Client: An asparagine sits between two acidic residues on one helical face of my target, a DUF3168 domain-containing protein from Comamonas. The target sequence is: MTVPFYRVAKASPAVLAVLGDPEPRIYPWGENDDEECAYPYVTFRTDLLPSNVLAGRACADEGQLSIDIWAQSDQSAKAVRDALRNAIELHCYINTIRDMGRDPSTRSYRISLDVSWWVRRT

My starting nanobody is: QVQLQESGGGLVQAGGSLRLSCAASGNTSGLIFTGWYRQAPGKEREFVAGIVSGETYYADSVKGRFTISRDNAKNTVYLQMNSLKPEDTAVYYCAALRYHGVDFYWGQGTQVTVSS

Where do they meet?

Consultant: Every structure and effect here is a prediction, with no binding measurements behind it. Numbering runs sequentially along each chain, without an antibody scheme. That asparagine is the target's Asn86, flanked by Asp82 and Glu89, and the binder's CDR1 and CDR3 reach it. CDR2 covers a nonpolar patch formed by the target's Ala17, Val18 and Ala79.

Client: The first candidate combines p.Ile32Glu in CDR1 with p.Arg98His in CDR3. How does it fare?

Consultant: The pair is predicted to weaken binding severely, and no reliable pose emerges. The binder's Ile32 lay against target Asp82 and Asn86, while its Arg98 only grazed Asn86. A glutamate beside Asp82 could cause charge repulsion, but the two substitutions cannot be separated.

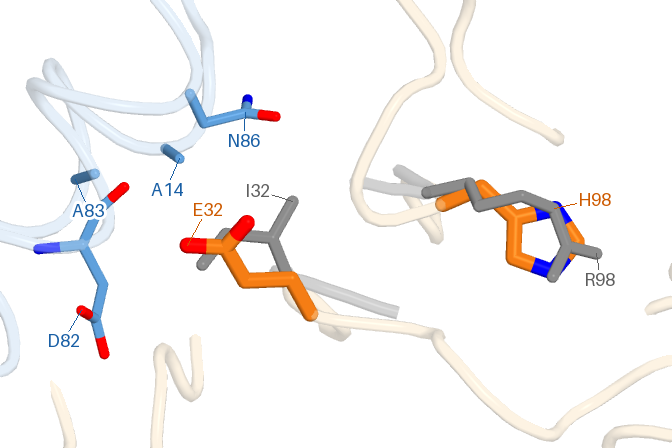
Substitutions p.Ile32Glu and p.Arg98His are overlaid on the earlier pose near target Asp82 and Asn86, with old side chains gray, new ones orange and target residues blue. These views use one predicted model apiece and draw its polar contacts as dashes; the text counts only contacts that most of the models share.

Client: What about p.Tyr57Phe in CDR2?

Consultant: It is predicted to strengthen binding greatly, and becomes the best design so far. Both rings contact target Ala17, Val18 and Ala79, so the nonpolar patch probably prefers a ring without a hydroxyl, which is costly to shield from water. Elsewhere, the binder gains contacts with target Pro13, Ser76 and Asn86, and loses one with Ala14.

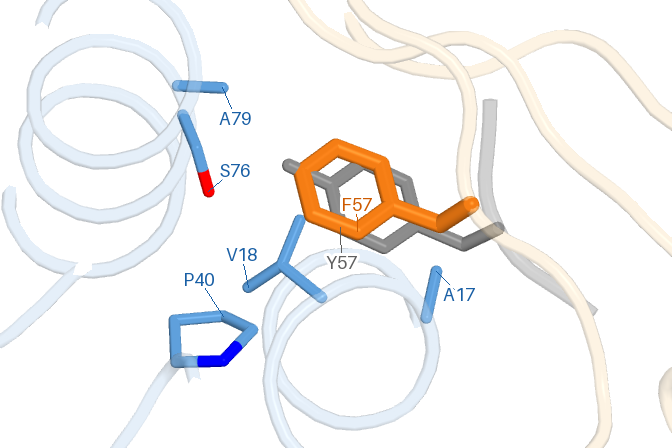
Substitution p.Tyr57Phe is shown with target Ala17, Val18 and Ala79.

Client: On that design, what do p.Phe33Leu in CDR1 and p.Val102Gln in CDR3 do?

Consultant: Together they are predicted to be very damaging. The binder's Phe33 rested on target Ala17, and its Val102 had no consistent partner. Losing the ring may matter, but the variant cannot be placed with confidence, and either substitution could be responsible.

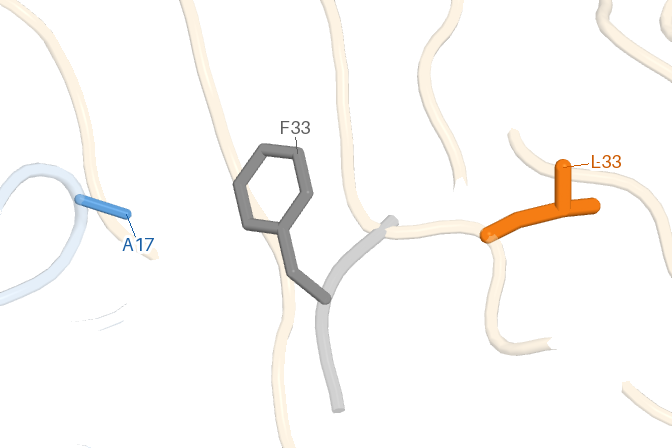
Substitution p.Phe33Leu is overlaid on the earlier pose beside target Ala17.

Client: And p.Ser53Gly in CDR2?

Consultant: That is predicted to destabilize the complex sharply, leaving no dependable pose. The binder's Ser53 touched target Ala79 and Asp82, and hydrogen-bonded to the latter. Glycine has no hydroxyl to offer the carboxylate and also makes loops more flexible, either of which could explain the loss.

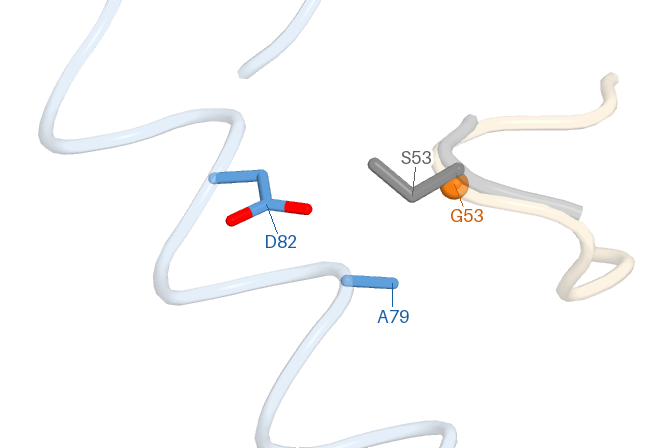
Substitution p.Ser53Gly is shown with target Ala79 and Asp82.

Client: How does p.Glu55Val, in the same loop, compare?

Consultant: It is predicted to be tolerated, with no clear gain, so it is not kept. Valine retains the glutamate's contacts with target Gln75 and Ala79 and gives up Ser76. The negative charge appears dispensable here.

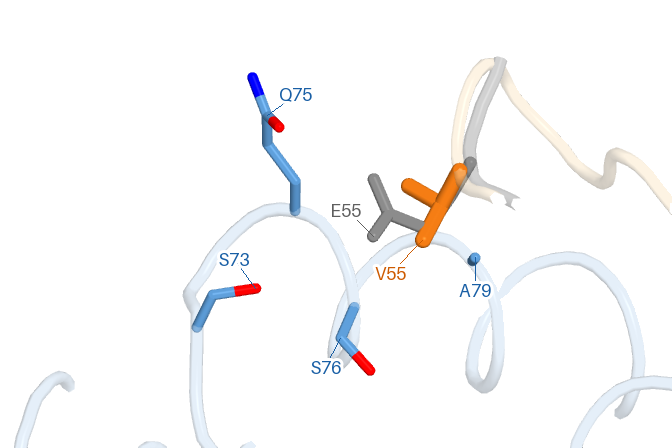
Substitution p.Glu55Val is shown with target Gln75, Ser76 and Ala79.

Client: Suppose p.Ile32Leu is paired with p.Val102Gln.

Consultant: This candidate is predicted to improve binding, and both substitutions enter the best design so far. The binder's Leu32 meets target Asp82 and Asn86 as isoleucine did, while its longer Gln102 now reaches target Leu90. In the framework, Tyr37 settles against target Pro13 and hydrogen-bonds to its backbone, and the backbone of Phe47 bonds to target Asp21. The earlier gains at target Pro13, Ser76 and Asn86, made by other binder residues, fall away. Neither substitution can take sole credit.

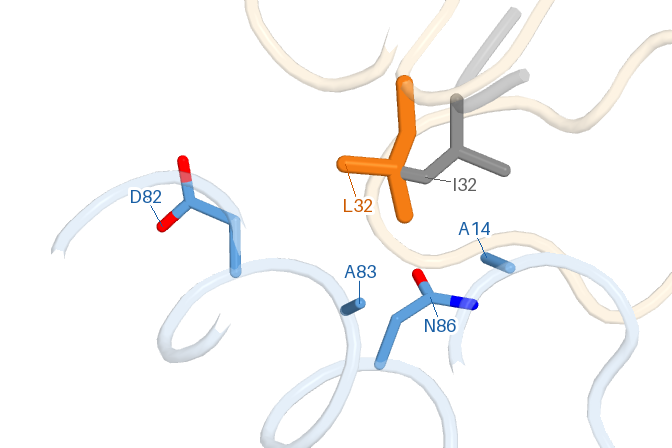
Substitution p.Ile32Leu is shown with target Ala14, Asp82, Ala83 and Asn86.

Client: What follows from p.Leu32Tyr?

Consultant: Binding is predicted to stay about the same, so leucine remains. Tyrosine adds target Ala14 and Ala83 to the contacts with Asp82 and Asn86. However, the binder's Ser53 leaves target Ala79, and its Gly101 loses a backbone hydrogen bond to Asn86. The gains and losses may cancel.

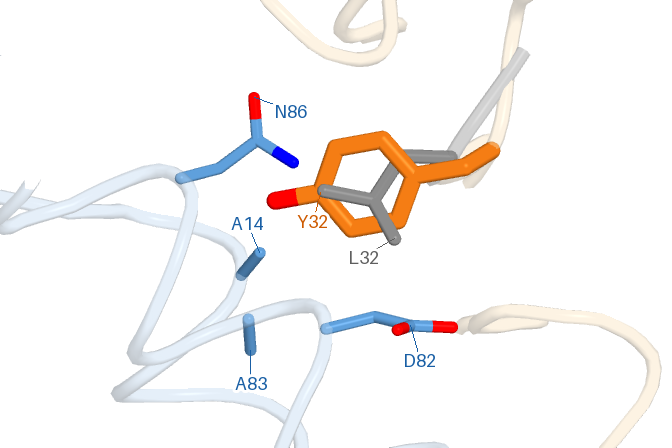
Substitution p.Leu32Tyr is shown with target Ala14, Asp82, Ala83 and Asn86.

Client: And p.Phe57Tyr in the current design?

Consultant: The reversion is predicted to impair binding. The ring still meets target Ala17, Val18 and Ala79, which again suggests that the hydroxyl suits this patch poorly. CDR3 contacts also shift: the binder's His100 loses hydrogen bonds to target Asn86 and Glu89, while its Leu97 and Arg98 engage Asn86.

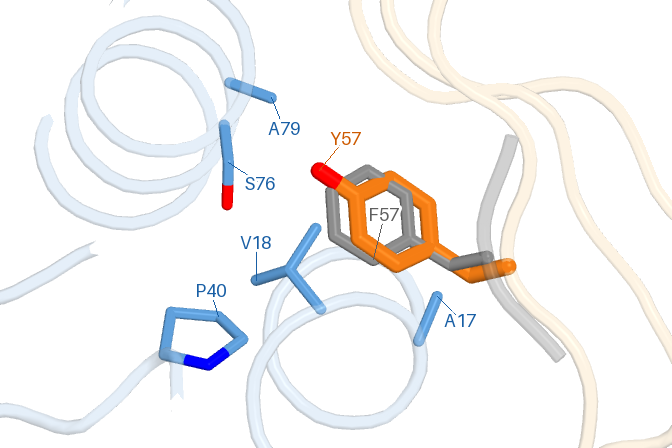
Substitution p.Phe57Tyr is shown with target Ala17, Val18 and Ala79.

Client: What does p.Phe33Leu do by itself?

Consultant: The design is predicted to bind far worse, and its pose becomes uncertain. The binder's Phe33 spanned target Ala14 and Ala17. Alanines leave a shallow surface that a broad ring can plausibly cover better than leucine can. This substitution could therefore account for the earlier result when it accompanied p.Val102Gln.

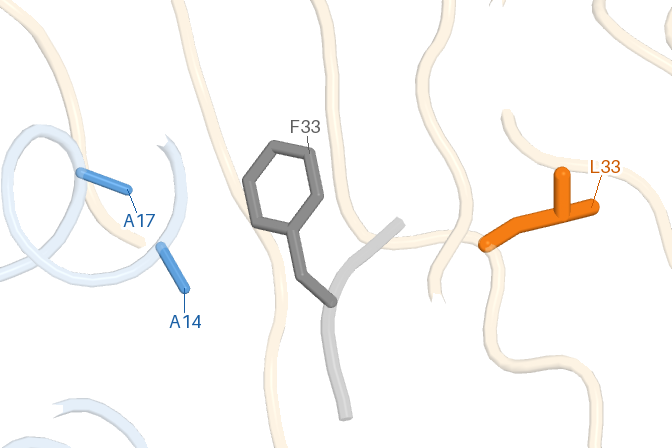
Substitution p.Phe33Leu is overlaid on the earlier pose beside target Ala14 and Ala17.

Client: Where does p.Leu32Trp leave things?

Consultant: It is predicted to be highly damaging. Tryptophan keeps target Asp82 and Asn86 and adds Ala83, so the contacts alone do not explain the drop. Since tyrosine is accommodated, the wider double ring may exceed the available space.

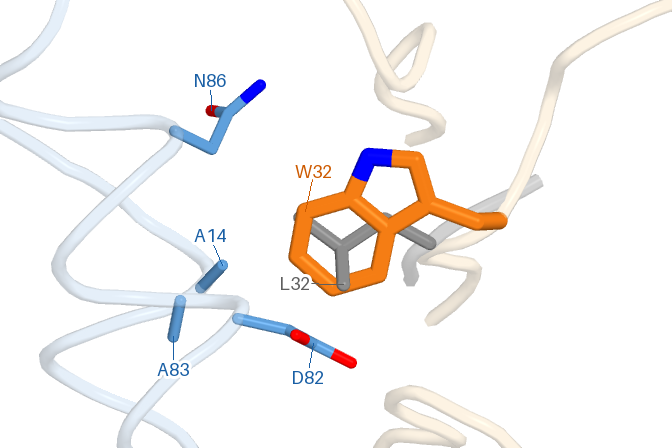
Substitution p.Leu32Trp is shown with target Ala14, Asp82, Ala83 and Asn86.

Client: Consider p.Phe57Asn with p.Gly101Ile in CDR3.

Consultant: A large weakening of binding is predicted. The binder's Asn57 still touches target Ala17 and Val18 but falls short of Ala79, and it brings a polar amide to a nonpolar surface. Its Ile101 only brushes target Asn86, where glycine made a backbone hydrogen bond. Both changes could contribute, and new contacts with target Ala14 and Asp82 apparently do not compensate.

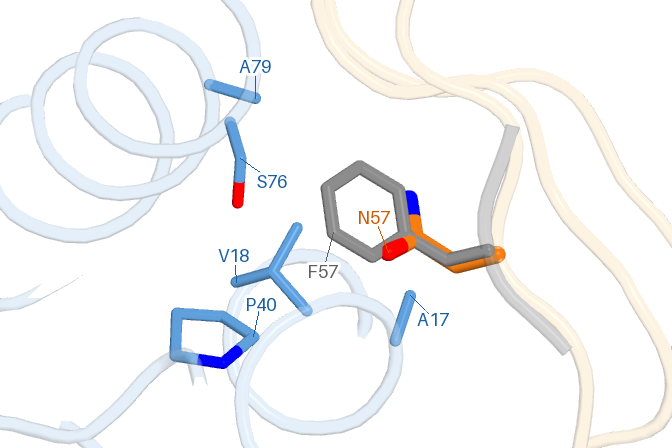
Substitution p.Phe57Asn is shown with target Ala17, Val18 and Ala79.

Client: What happens with p.Leu97Trp in CDR3?

Consultant: It is predicted to destabilize the complex substantially. Leucine made only glancing contact with target Ala14 and Asn86, whereas tryptophan presses against Pro13 and Ala14. Meanwhile, the binder's Tyr99 trades target Asp82 for Asn86, and its Gly101 loses the bond to Asn86. The extra bulk may push the loop out of position.

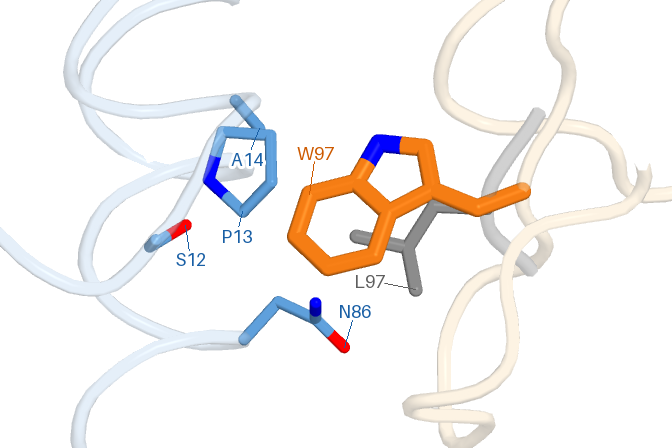
Substitution p.Leu97Trp is shown with target Pro13, Ala14 and Asn86.

Client: And p.Leu97Phe together with p.Phe104Val, both in CDR3?

Consultant: This candidate is predicted to bind worse. The binder's Phe97 reaches target Pro13 and Ala14, but its Val104 loses the hold that phenylalanine had on Pro13. The binder's Tyr37 also leaves Pro13, and the bond from its Gly101 to target Asn86 disappears, though a few contacts form elsewhere. Aromatic rings sit well against proline, yet one at position 97 may be a poor replacement for one at 104. The individual effects remain unresolved.

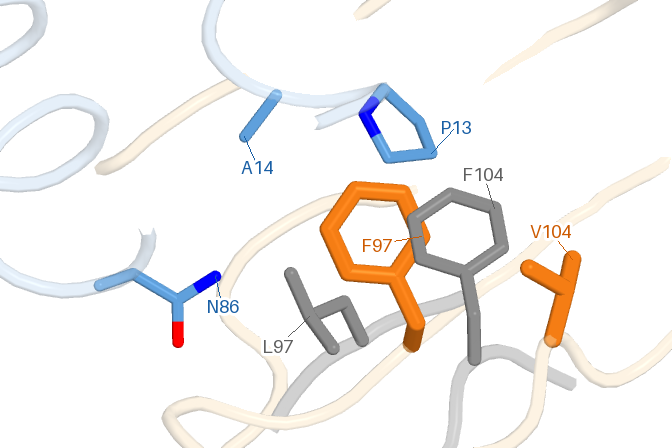
Substitutions p.Leu97Phe and p.Phe104Val are shown with target Pro13, Ala14 and Asn86.

Client: How about p.Gly101Gln?

Consultant: It is predicted to be tolerated but offers no advantage, so glycine stays. The hydrogen bond to target Asn86 survives, presumably because it uses the binder's backbone. The binder's Tyr37 loses target Pro13 and its Tyr99 loses Asp82 at no evident cost, so neither contact seems essential.

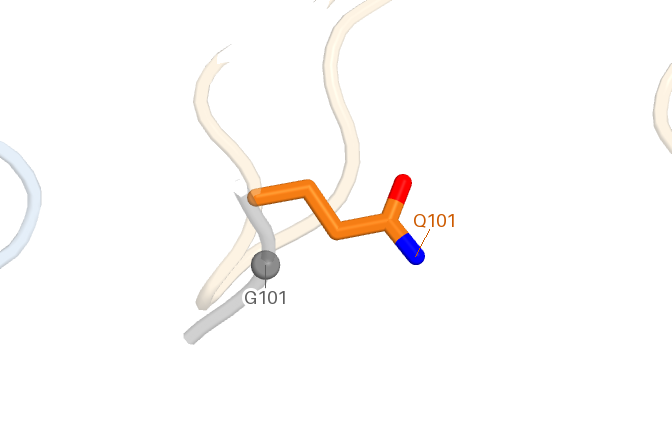
Substitution p.Gly101Gln is shown with no target residue near enough to be drawn.

Client: What is the outlook for p.Phe57Trp?

Consultant: Binding is predicted to be greatly impaired, and no trustworthy pose is found. Phenylalanine fitted against target Ala17, Val18 and Ala79. Tryptophan is larger and carries a polar NH group, so it may misfit the patch in shape or chemistry.

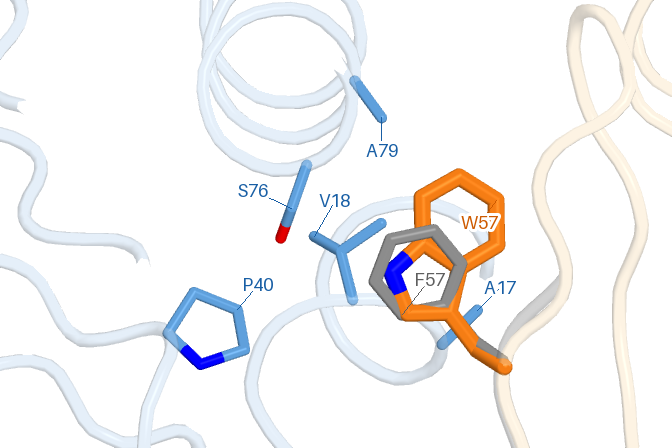
Substitution p.Phe57Trp is overlaid on the earlier pose near target Ala17, Val18 and Ala79.

Client: What about p.Arg98Leu?

Consultant: It is predicted to be advantageous, giving a new best design so far. Like arginine, leucine hardly meets target Asn86, so the effect is probably indirect, perhaps through the shape of CDR3. The binder's Gln102 gains a hydrogen bond to target Glu89, and its Phe104 extends to Ala14. Its His100 loses the bonds to target Asn86 and Glu89, so that loss need not be harmful in itself.

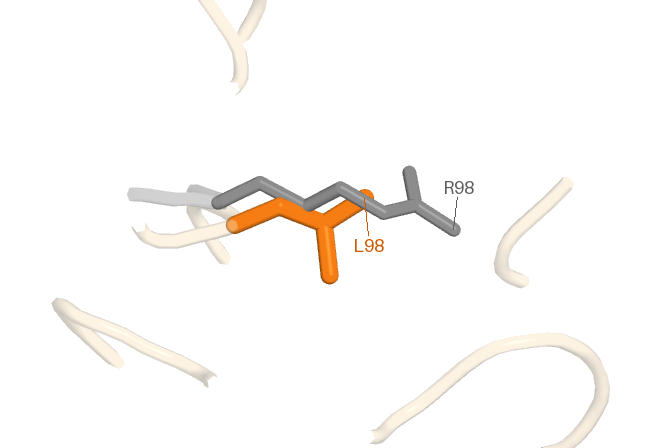
Substitution p.Arg98Leu is shown with no target residue close enough to appear.

Client: With that in place, how does p.Phe33Leu fare?

Consultant: It is predicted to weaken binding, though less drastically than before. The binder's Leu33 touches target Pro13 instead of Ala14 and Ala17. Its His100 regains both hydrogen bonds and its Leu32 reaches target Ala14, but other contacts with Pro13, Asp82 and Asn86 are lost. Again, the ring seems the better cover for the two alanines.

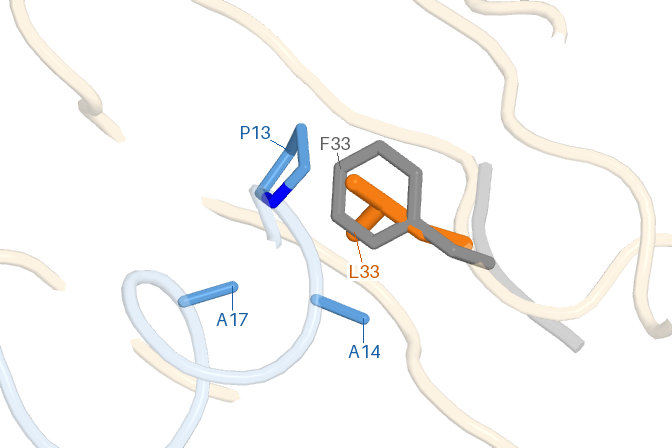
Substitution p.Phe33Leu is shown with target Pro13, Ala14 and Ala17.

Client: Which design comes out best overall?

Consultant: The one carrying p.Ile32Leu, p.Tyr57Phe, p.Arg98Leu and p.Val102Gln. It is predicted to bind far better than the starting nanobody, with a confidently modelled interface. Its sequence is: QVQLQESGGGLVQAGGSLRLSCAASGNTSGLLFTGWYRQAPGKEREFVAGIVSGETFYADSVKGRFTISRDNAKNTVYLQMNSLKPEDTAVYYCAALLYHGQDFYWGQGTQVTVSS

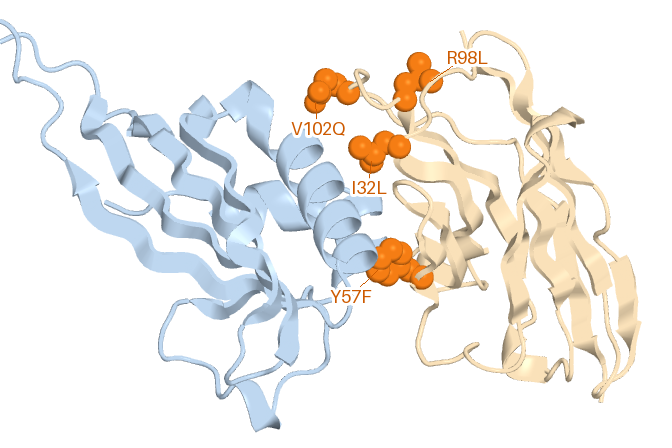
The whole final complex is shown with the target pale blue, the binder pale orange and the side chains that differ from the start as orange spheres.

Client: So what does this target want from a binder?

Consultant: The predictions favor phenylalanine at binder position 57, over target Ala17, Val18 and Ala79, and at position 33, over Ala14 and Ala17. They favor serine at binder position 53, hydrogen-bonded to target Asp82, and leucine or tyrosine at 32, against Asp82 and Asn86.

In CDR3, they favor leucine over arginine at 98. The preferred design also has a backbone bond from position 101 to target Asn86, glutamine at 102 reaching Glu89 and Leu90, and aromatic residues at 37, 104 and 106 around Pro13, though their separate contributions are uncertain. Binder position 55 accepts glutamate or valine, and 101 accepts glycine or glutamine.

The predictions argue against tryptophan at binder positions 32, 57 and 97, a hydroxyl on the ring at 57, leucine at 33 and glycine at 53. Glutamate at 32 and asparagine at 57 are suspect too, although each appears only alongside another substitution. Overall, they favor well-fitted nonpolar rings on the alanine-rich surface and hydrogen-bond partners along the polar helix, without excess bulk.